Designing a minibinder against a Bacteroidota DUF1987 domain

A lysine on one of the target's helices stood out at this site, its long, positively charged side chain lying between polar residues and a patch of leucine and phenylalanine. The target was a DUF1987 domain-containing protein from a Bacteroidota bacterium, possibly just one domain of it, and the binder was a helical design of 90 residues. All structures and outcomes here are model predictions, and experiments might show something different.

Target sequence: MLRTMESLIIPEGTNTPNVRFDAMTGKLEIIGNSIPEDVAGFYQPVFDWLTQYIEQPAKNTELHIHLNYFNSASAKVILDILNYLEALLDRNVDVQVHWHYLDIDEDMFSTGKEFQSLVKLPFQFIQHVSE

Starting binder: MKNKERAEELLEAIEEEMERLMDDEEYESFEELVEDYEYAKELDFAYIVLESAMEALDGEYGFTEKKIEIMLDVAQEHLDEYLEAVEEAQ

Structure prediction before any mutation:
Amino acid sequence: MLRTMESLIIPEGTNTPNVRFDAMTGKLEIIGNSIPEDVAGFYQPVFDWLTQYIEQPAKNTELHIHLNYFNSASAKVILDILNYLEALLDRNVDVQVHWHYLDIDEDMFSTGKEFQSLVKLPFQFIQHVSE
Amino acid sequence: MKNKERAEELLEAIEEEMERLMDDEEYESFEELVEDYEYAKELDFAYIVLESAMEALDGEYGFTEKKIEIMLDVAQEHLDEYLEAVEEAQ
Repeated sequence: MLRTMESLIIPEGTNTPNVRFDAMTGKLEIIGNSIPEDVAGFYQPVFDWLTQYIEQPAKNTELHIHLNYFNSASAKVILDILNYLEALLDRNVDVQVHWHYLDIDEDMFSTGKEFQSLVKLPFQFIQHVSE
Repeated sequence: MKNKERAEELLEAIEEEMERLMDDEEYESFEELVEDYEYAKELDFAYIVLESAMEALDGEYGFTEKKIEIMLDVAQEHLDEYLEAVEEAQ
């Protein structure tokens, strides 16, 4: 298996998350808040990267969704990312979603359960203690 | 193709409800409305899943027709939950 991809690094902005996708390790992280003014423009590099990644994935892929808040347009992006990663289930590799939420944030936990019900990917729910 | 026709019917129904609700609650964007009204989240999620299913119908994810059918079932289920909530609020 040849790895020819560079990592995708998008630093956190005022209304946009920190994105760190590492093709070598398969660790894919989206951290912070997601309320982009131009959701398609902000996430286009993510989808360009993912369509390439799924052709030669790492042996293990871990998607970390670690968002304190995201709007409806970002929810669509999250579902699209999950749909791309489902392609890995037919490949002889491992894939898992790590859904991060604060213990006091019942809405974020429930939202993660909704996404889990829409896809075949295994989820682990990672609880963080507030403060 | 049955999935395509079904998706188009769902889209029409969902968009019609989104516009009706925005008019009734006097909102200019559905995103703002969803932040204030819990029952509207079901309609929002139905729309999100439907958009993804329509992309899949265009071949975006390599999904089978059966997988797309399941996505449309989920979108329909959330629309139905929304409609039940609207009836109870009347």

That lysine was the target's K76. In the starting model, the binder's third helix ran past it and reached the target's L79, F115 and L118. A binder loop lay against the target's D80, N83 and Y84, with the second and fourth helices adding contacts on either side. Each candidate was made from, and compared with, the best design so far, called the template.

1. The first candidate was S52R/E55K/E60W/H78K. Binder S52 had rested on target L79 and hydrogen-bonded to N83, while binder E55 formed a salt bridge with K76 close to the like-charged D80. Binder E60 had hydrogen-bonded to target Y84, and H78 grazed E114. The predicted binding outlook was strongly negative, with no reliable placement on the target. A lysine facing K76 and a long arginine replacing a small serine were plausible problems, though neither was tested alone.

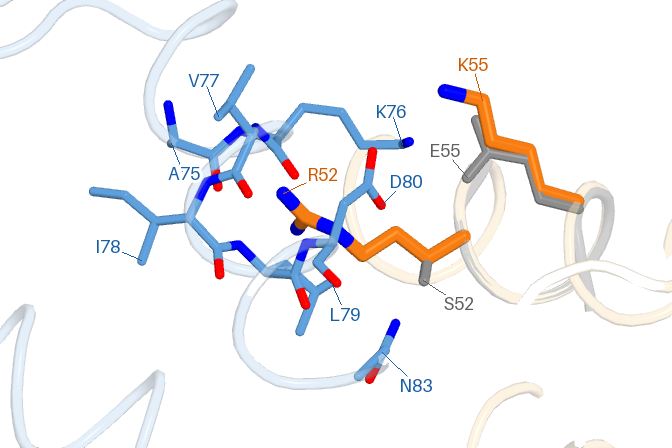
S52R and E55K laid onto the earlier design's pose near target K76, L79, D80 and N83, with old side chains gray, new ones orange and target residues blue. Here and below, any dashes link polar atoms that lie close in one sampled model; the discussion ignores those that don't recur across predictions.

2. F63M changed a binder loop phenylalanine that had leaned on target N83. With this edit, the target was predicted to be held about equally tightly, and the template stayed. Methionine kept the N83 contact, and binder E31 picked up one with target S72. A flexible nonpolar side chain could apparently cover this spot as well as a ring.

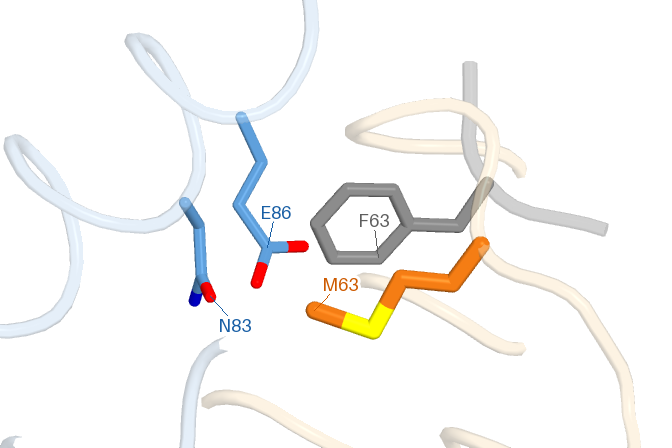
F63M beside target N83 and E86.

3. I48F replaced an isoleucine in the binder's third helix that had lain against target K76. Relative to the template, it made a far poorer predicted binder, and the model could not settle on a complex. Isoleucine can nestle against the hydrocarbon stem of a lysine, whereas a broad, rigid ring may not have fitted the same space.

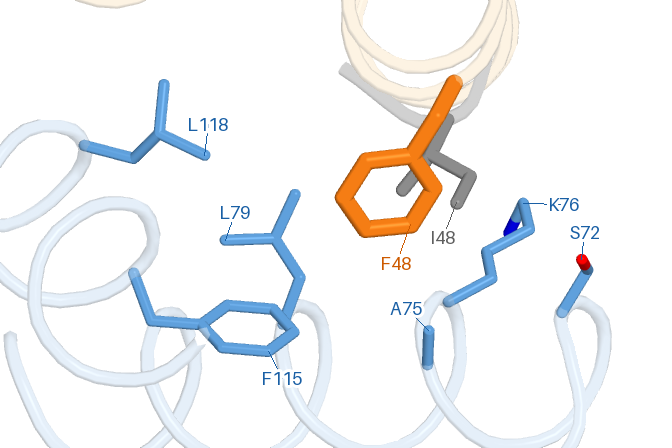
I48F among target S72, A75, K76, L79, F115 and L118.

4. Next came E31R/F45M/I48E/M71Q. Binder E31 had touched and hydrogen-bonded to target N71, F45 had sat against E114, F115 and L118, I48 had met K76, and M71 had brushed N83. The set seemed highly unfavorable to modelled binding, leaving the binding mode uncertain. Losing an aromatic ring and putting a charge at position 48 may have spoiled the nonpolar center of the interface, but the blame could not be divided.

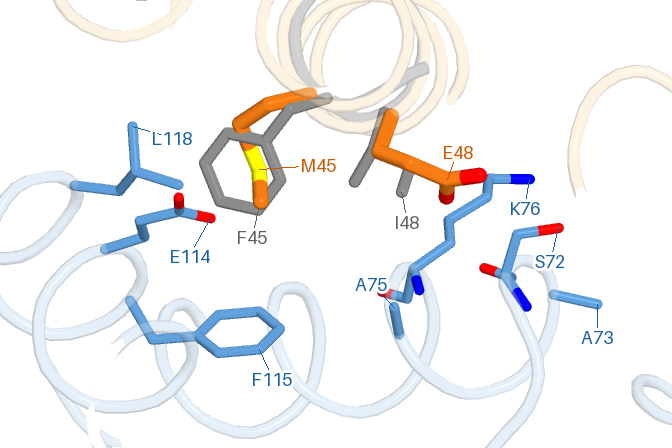
I48E and F45M near target A75, K76, E114, F115 and L118.

5. I48A shortened the binder side chain that had rested on target K76. The computed binding outlook was sharply negative, and no dependable complex emerged. Alanine suits helices well, so lost packing was a likelier cause than a weakened helix. Together with the phenylalanine result, this suggested a space sensitive to both too little and too much bulk.

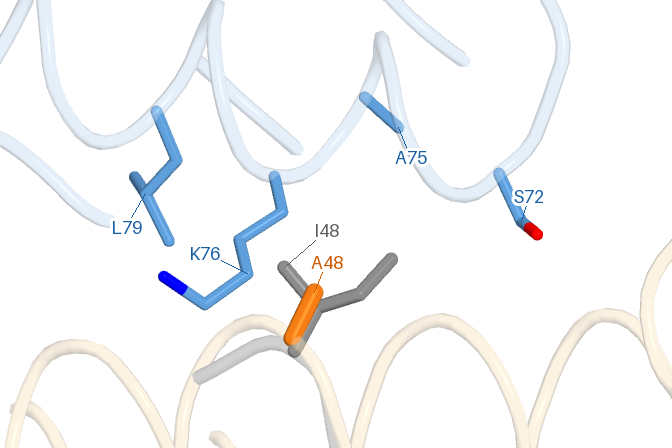
I48A beside target S72, A75, K76 and L79.

6. This candidate combined Y61R/F63Y/V74P/H78A. Binder Y61 had hydrogen-bonded to target D80 while lying across N83 and Y84. Binder F63 had also touched N83, V74 had contacted L118, and H78 had skimmed E114. With these edits, the target was expected to be held much more weakly, in no well-defined orientation. Proline could have disrupted the fourth helix, and arginine might have lost the tyrosine's flat contact, though neither effect was isolated.

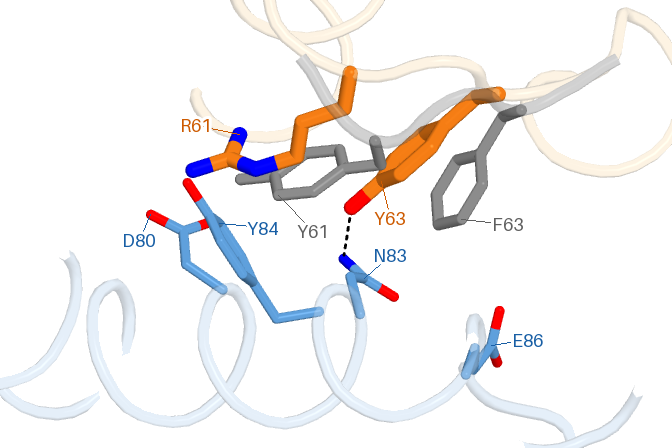
Y61R and F63Y near target D80, N83, Y84 and E86.

7. I48L/V49L/E55Q/F63V altered the binder residues that had touched target K76 (I48 and E55), L118 (V49) and N83 (F63). Against the template, this was a much poorer binder in the prediction, which found no convincing pose. The edits looked conservative, but leucine branches farther from the backbone than isoleucine or valine, and glutamine cannot form a salt bridge. Several modest mismatches may have added up.

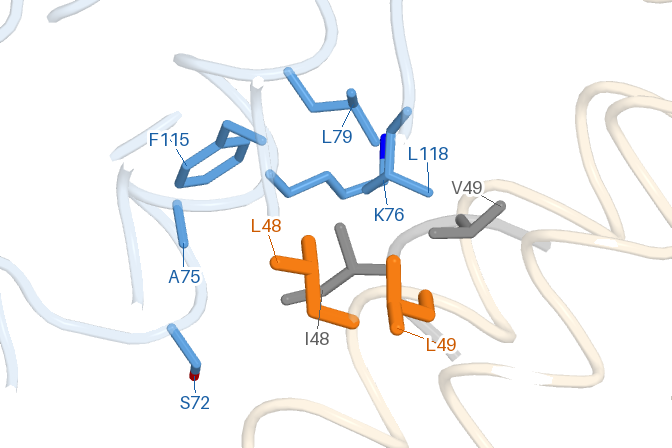
I48L and V49L near target K76, L79, F115 and L118.

8. E31K/D44E/Y61H/K67Y changed a spread of polar contacts. Binder E31, D44 and Y61 had hydrogen-bonded to target N71, S72 and D80 respectively, and binder K67 had paired with target E86. The combination appeared very unfavorable to predicted binding, and its position on the target was unresolved. Tyrosine could not replace the salt bridge, and the other edits altered charge or reach, so the loss may have had several sources.

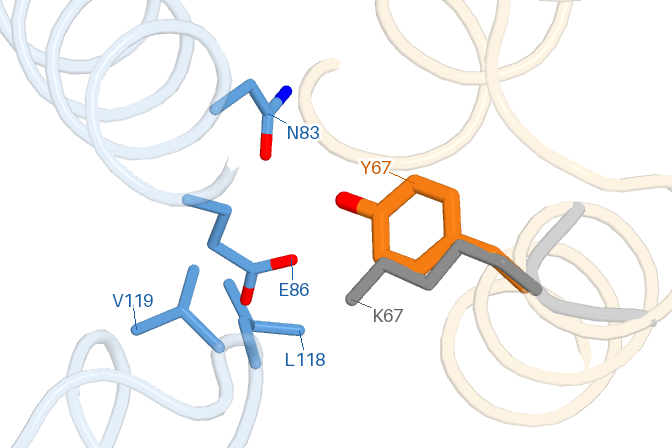
K67Y laid onto the earlier design's pose, near target N83, E86, L118 and V119.

9. I70H changed a residue in the binder's fourth helix that had made no consistent contact with the target. The predicted binding outlook was positive, and this candidate became the template. Histidine had no lasting contact with the target either, so the contacts did not explain the gain. An indirect effect on how the helix sat was possible.

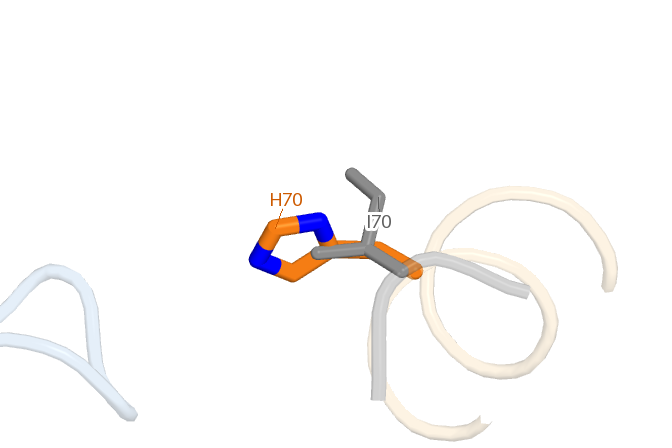
I70H, with no target residue close enough to be drawn.

10. I48V, made on the template now carrying H70, trimmed the binder isoleucine that lay on target K76. With it, the target was predicted to be held more weakly. Valine still touched K76 and also met L79. It keeps isoleucine's branching near the backbone, which may be why it fared better than alanine had, but with one carbon fewer it probably filled the space less snugly.

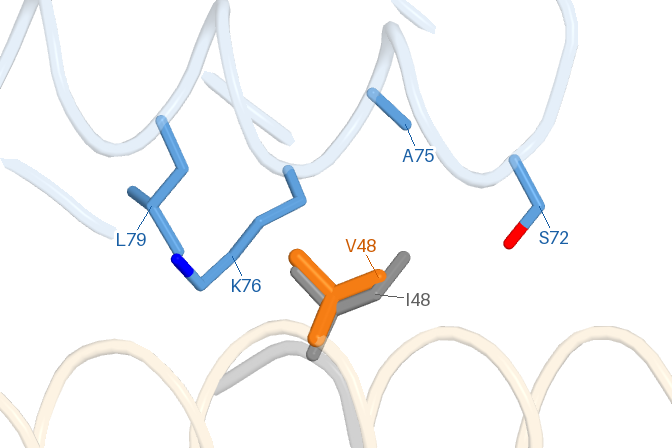
I48V beside target S72, A75, K76 and L79.

11. D44N removed the charge from a binder aspartate in the third helix that had hydrogen-bonded to target S72. Compared with the template, it gave a poorer predicted binder. Asparagine made only glancing contact with S72. A neutral amide is generally a weaker hydrogen-bond acceptor than a carboxylate, and losing that bond with nothing in return may have caused the drop.

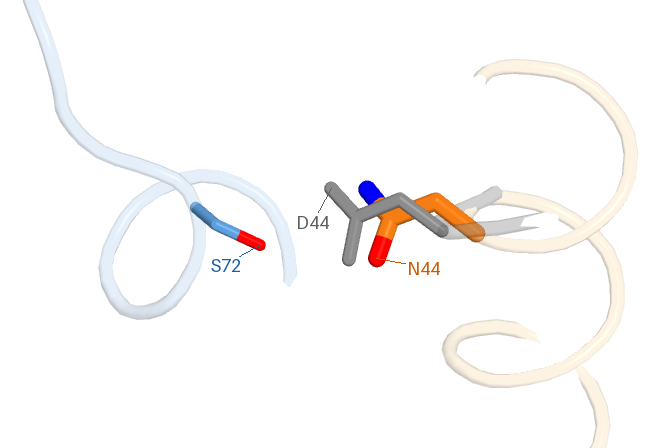
D44N next to target S72.

12. I48W put tryptophan in place of the binder isoleucine adjoining target K76. It seemed strongly unfavorable to computed binding, and the model offered no trustworthy arrangement of the pair. As with phenylalanine, the ring system was probably too large for the gap between the binder's helix and the target's.

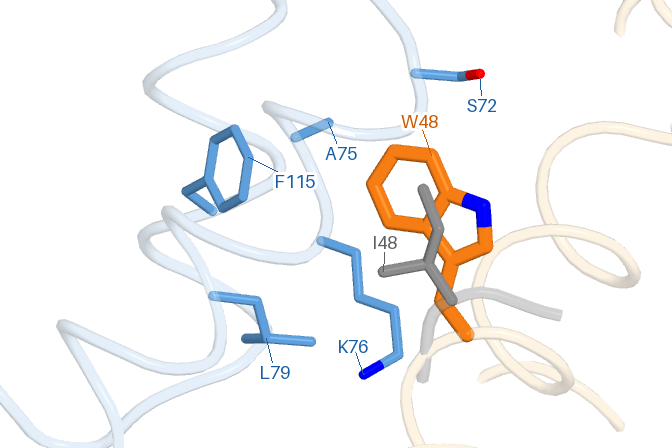
I48W among target S72, A75, K76, L79 and F115.

13. The next set was E35K/I48L/E55V/Y61D. In this template, binder E35 only brushed target Y69, I48 and E55 engaged K76, and Y61 contacted D80, N83 and Y84. The modelled binding outlook was very negative, with the docking left in doubt. Valine gave up the salt bridge, and aspartate would have brought a negative charge toward target D80. Either could have hurt, so leucine at position 48 could not be judged separately.

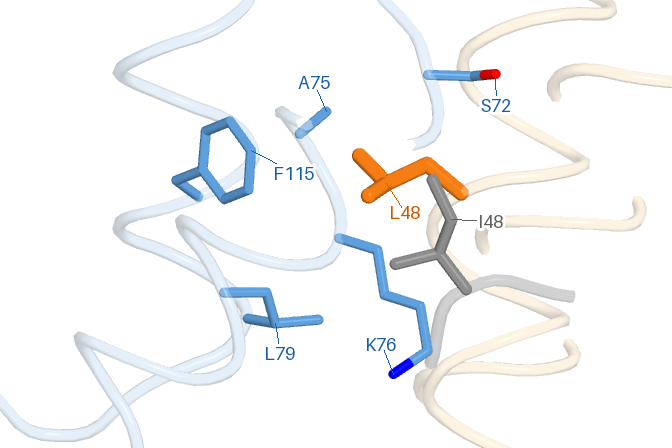
I48L near target S72, A75, K76, L79 and F115.

14. E60S shortened a binder loop glutamate that had both hydrogen-bonded to and rested against target Y84. With this edit, the grip on the target was expected to be weaker. Serine hardly reached Y84. Although it can form hydrogen bonds, it was probably too short to preserve either interaction, and nothing replaced them.

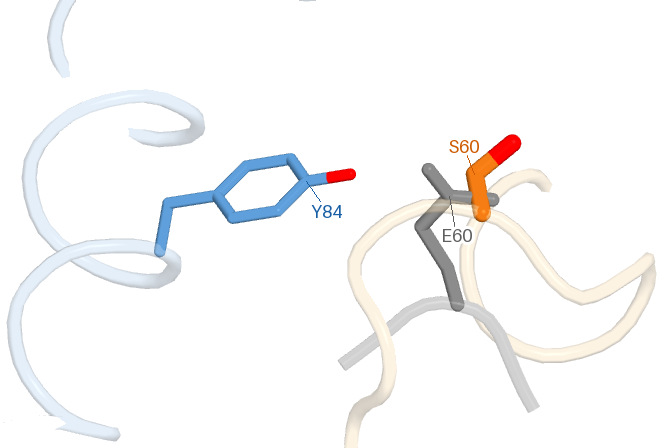
E60S next to target Y84.

15. F63Y added a hydroxyl to the binder ring that lay on target N83. Relative to the template, the result was a poorer binder in the model. Tyrosine kept that contact and hydrogen-bonded to target N83 and E86, while binder H78 settled against target E114. The extra contacts did not explain the decline. Since methionine had been tolerated here, one possibility was that the hydroxyl's new bonds failed to repay the cost of shedding water.

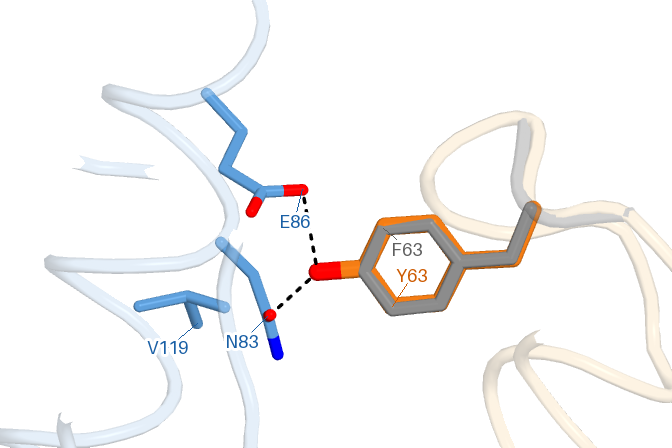
F63Y near target N83, E86 and V119, with the old binder laid onto the new pose.

16. E35D/E51Y/E55Q/Y61L changed binder E35, which had grazed target Y69, along with E51 and E55, which had both met K76. It also replaced binder Y61, the partner of target D80, N83 and Y84. The set seemed highly unfavorable to predicted binding, and no clear pose was found. Removing negative charge around K76 and the hydroxyl that reached D80 offered a plausible joint explanation.

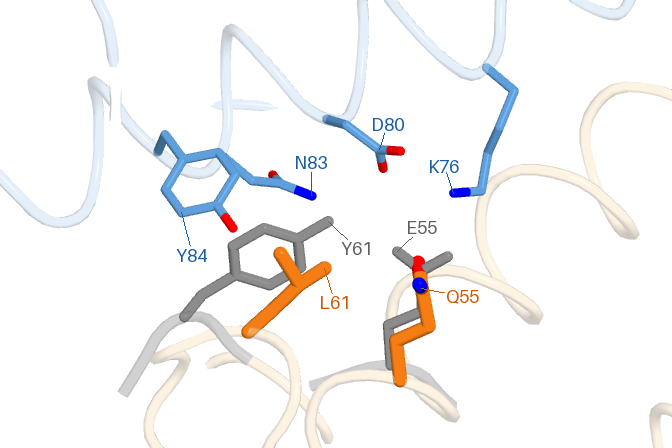
Y61L and E55Q laid onto the earlier design's pose, near target K76, D80, N83 and Y84.

17. D44A/M71Y/E77K/H78N made one edit in the binder's third helix and three in its fourth. Binder D44 had hydrogen-bonded to target S72, M71 and H78 had only skimmed N83 and E114 respectively, and E77 had no regular partner. The predicted binding outlook was strongly positive, and this became the template. Binder Y71 lay against target L79 and L118 and hydrogen-bonded to N83 and the L118 backbone. Binder K77 formed a salt bridge with target E114, and N78 hydrogen-bonded to the same glutamate. Elsewhere, binder H70 now touched target L118, K67 bonded to N83, and E31 bonded to S72, which A44 scarcely reached. Binder S52 lost its contact with target L79, and E60 its bond to Y84. A better-anchored fourth helix probably outweighed these losses, although no single edit could take the credit.

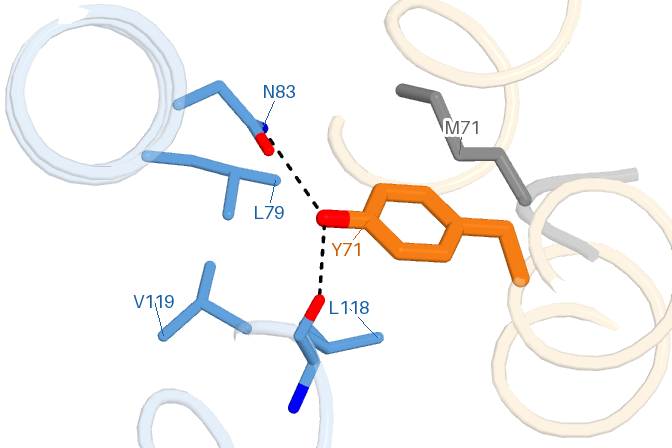
M71Y among target L79, N83, L118 and V119.

The best design overall was candidate 17, carrying D44A/I70H/M71Y/E77K/H78N. It was predicted to bind far better than the start, with a confidently modelled interface.

Final binder: MKNKERAEELLEAIEEEMERLMDDEEYESFEELVEDYEYAKELAFAYIVLESAMEALDGEYGFTEKKIEHYLDVAQKNLDEYLEAVEEAQ

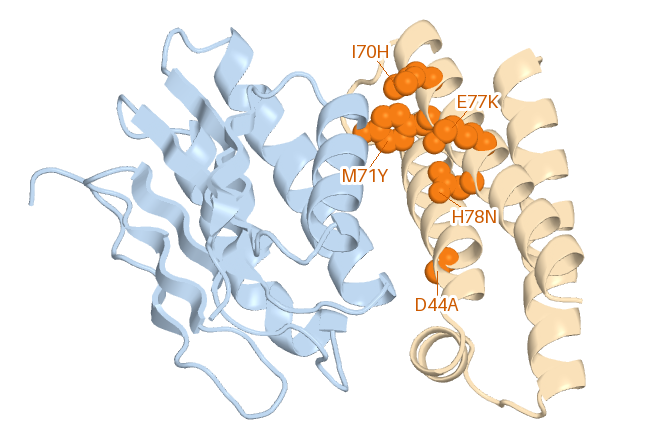
The whole final complex, with the target pale blue, the binder pale orange and side chains that differ from the start as orange spheres.

For this target, the predictions favored a closely fitted nonpolar center. The clearest preference was for isoleucine at binder position 48, against target A75 and K76, where both smaller and aromatic replacements fared worse. Binder F45, V49, Y71 and V74 gathered around target L118, with H70 joining them and bonding to the S117 backbone. Tyrosine at 71 supplied both a ring for packing and a hydroxyl for hydrogen bonding. In the binder's loop, Y61 served target D80, N83 and Y84, while position 63 accepted phenylalanine or methionine.

Around that center, the favored design matched the target's charges, with binder E55 facing K76, K67 facing E86, and K77 and the neutral N78 facing E114. Binder E31 held the edge at target N71, S72 and A73. Many of these choices were tested only in groups, if at all, so they were less certain than the preference at 48.

The predictions argued against resizing binder I48, putting tyrosine at 63, or giving up the hydrogen bonds of D44 or E60 without gains elsewhere. Every set that replaced binder E55 or Y61 also fared badly, so the models favored keeping both while building contacts from the fourth helix toward target L118 and E114.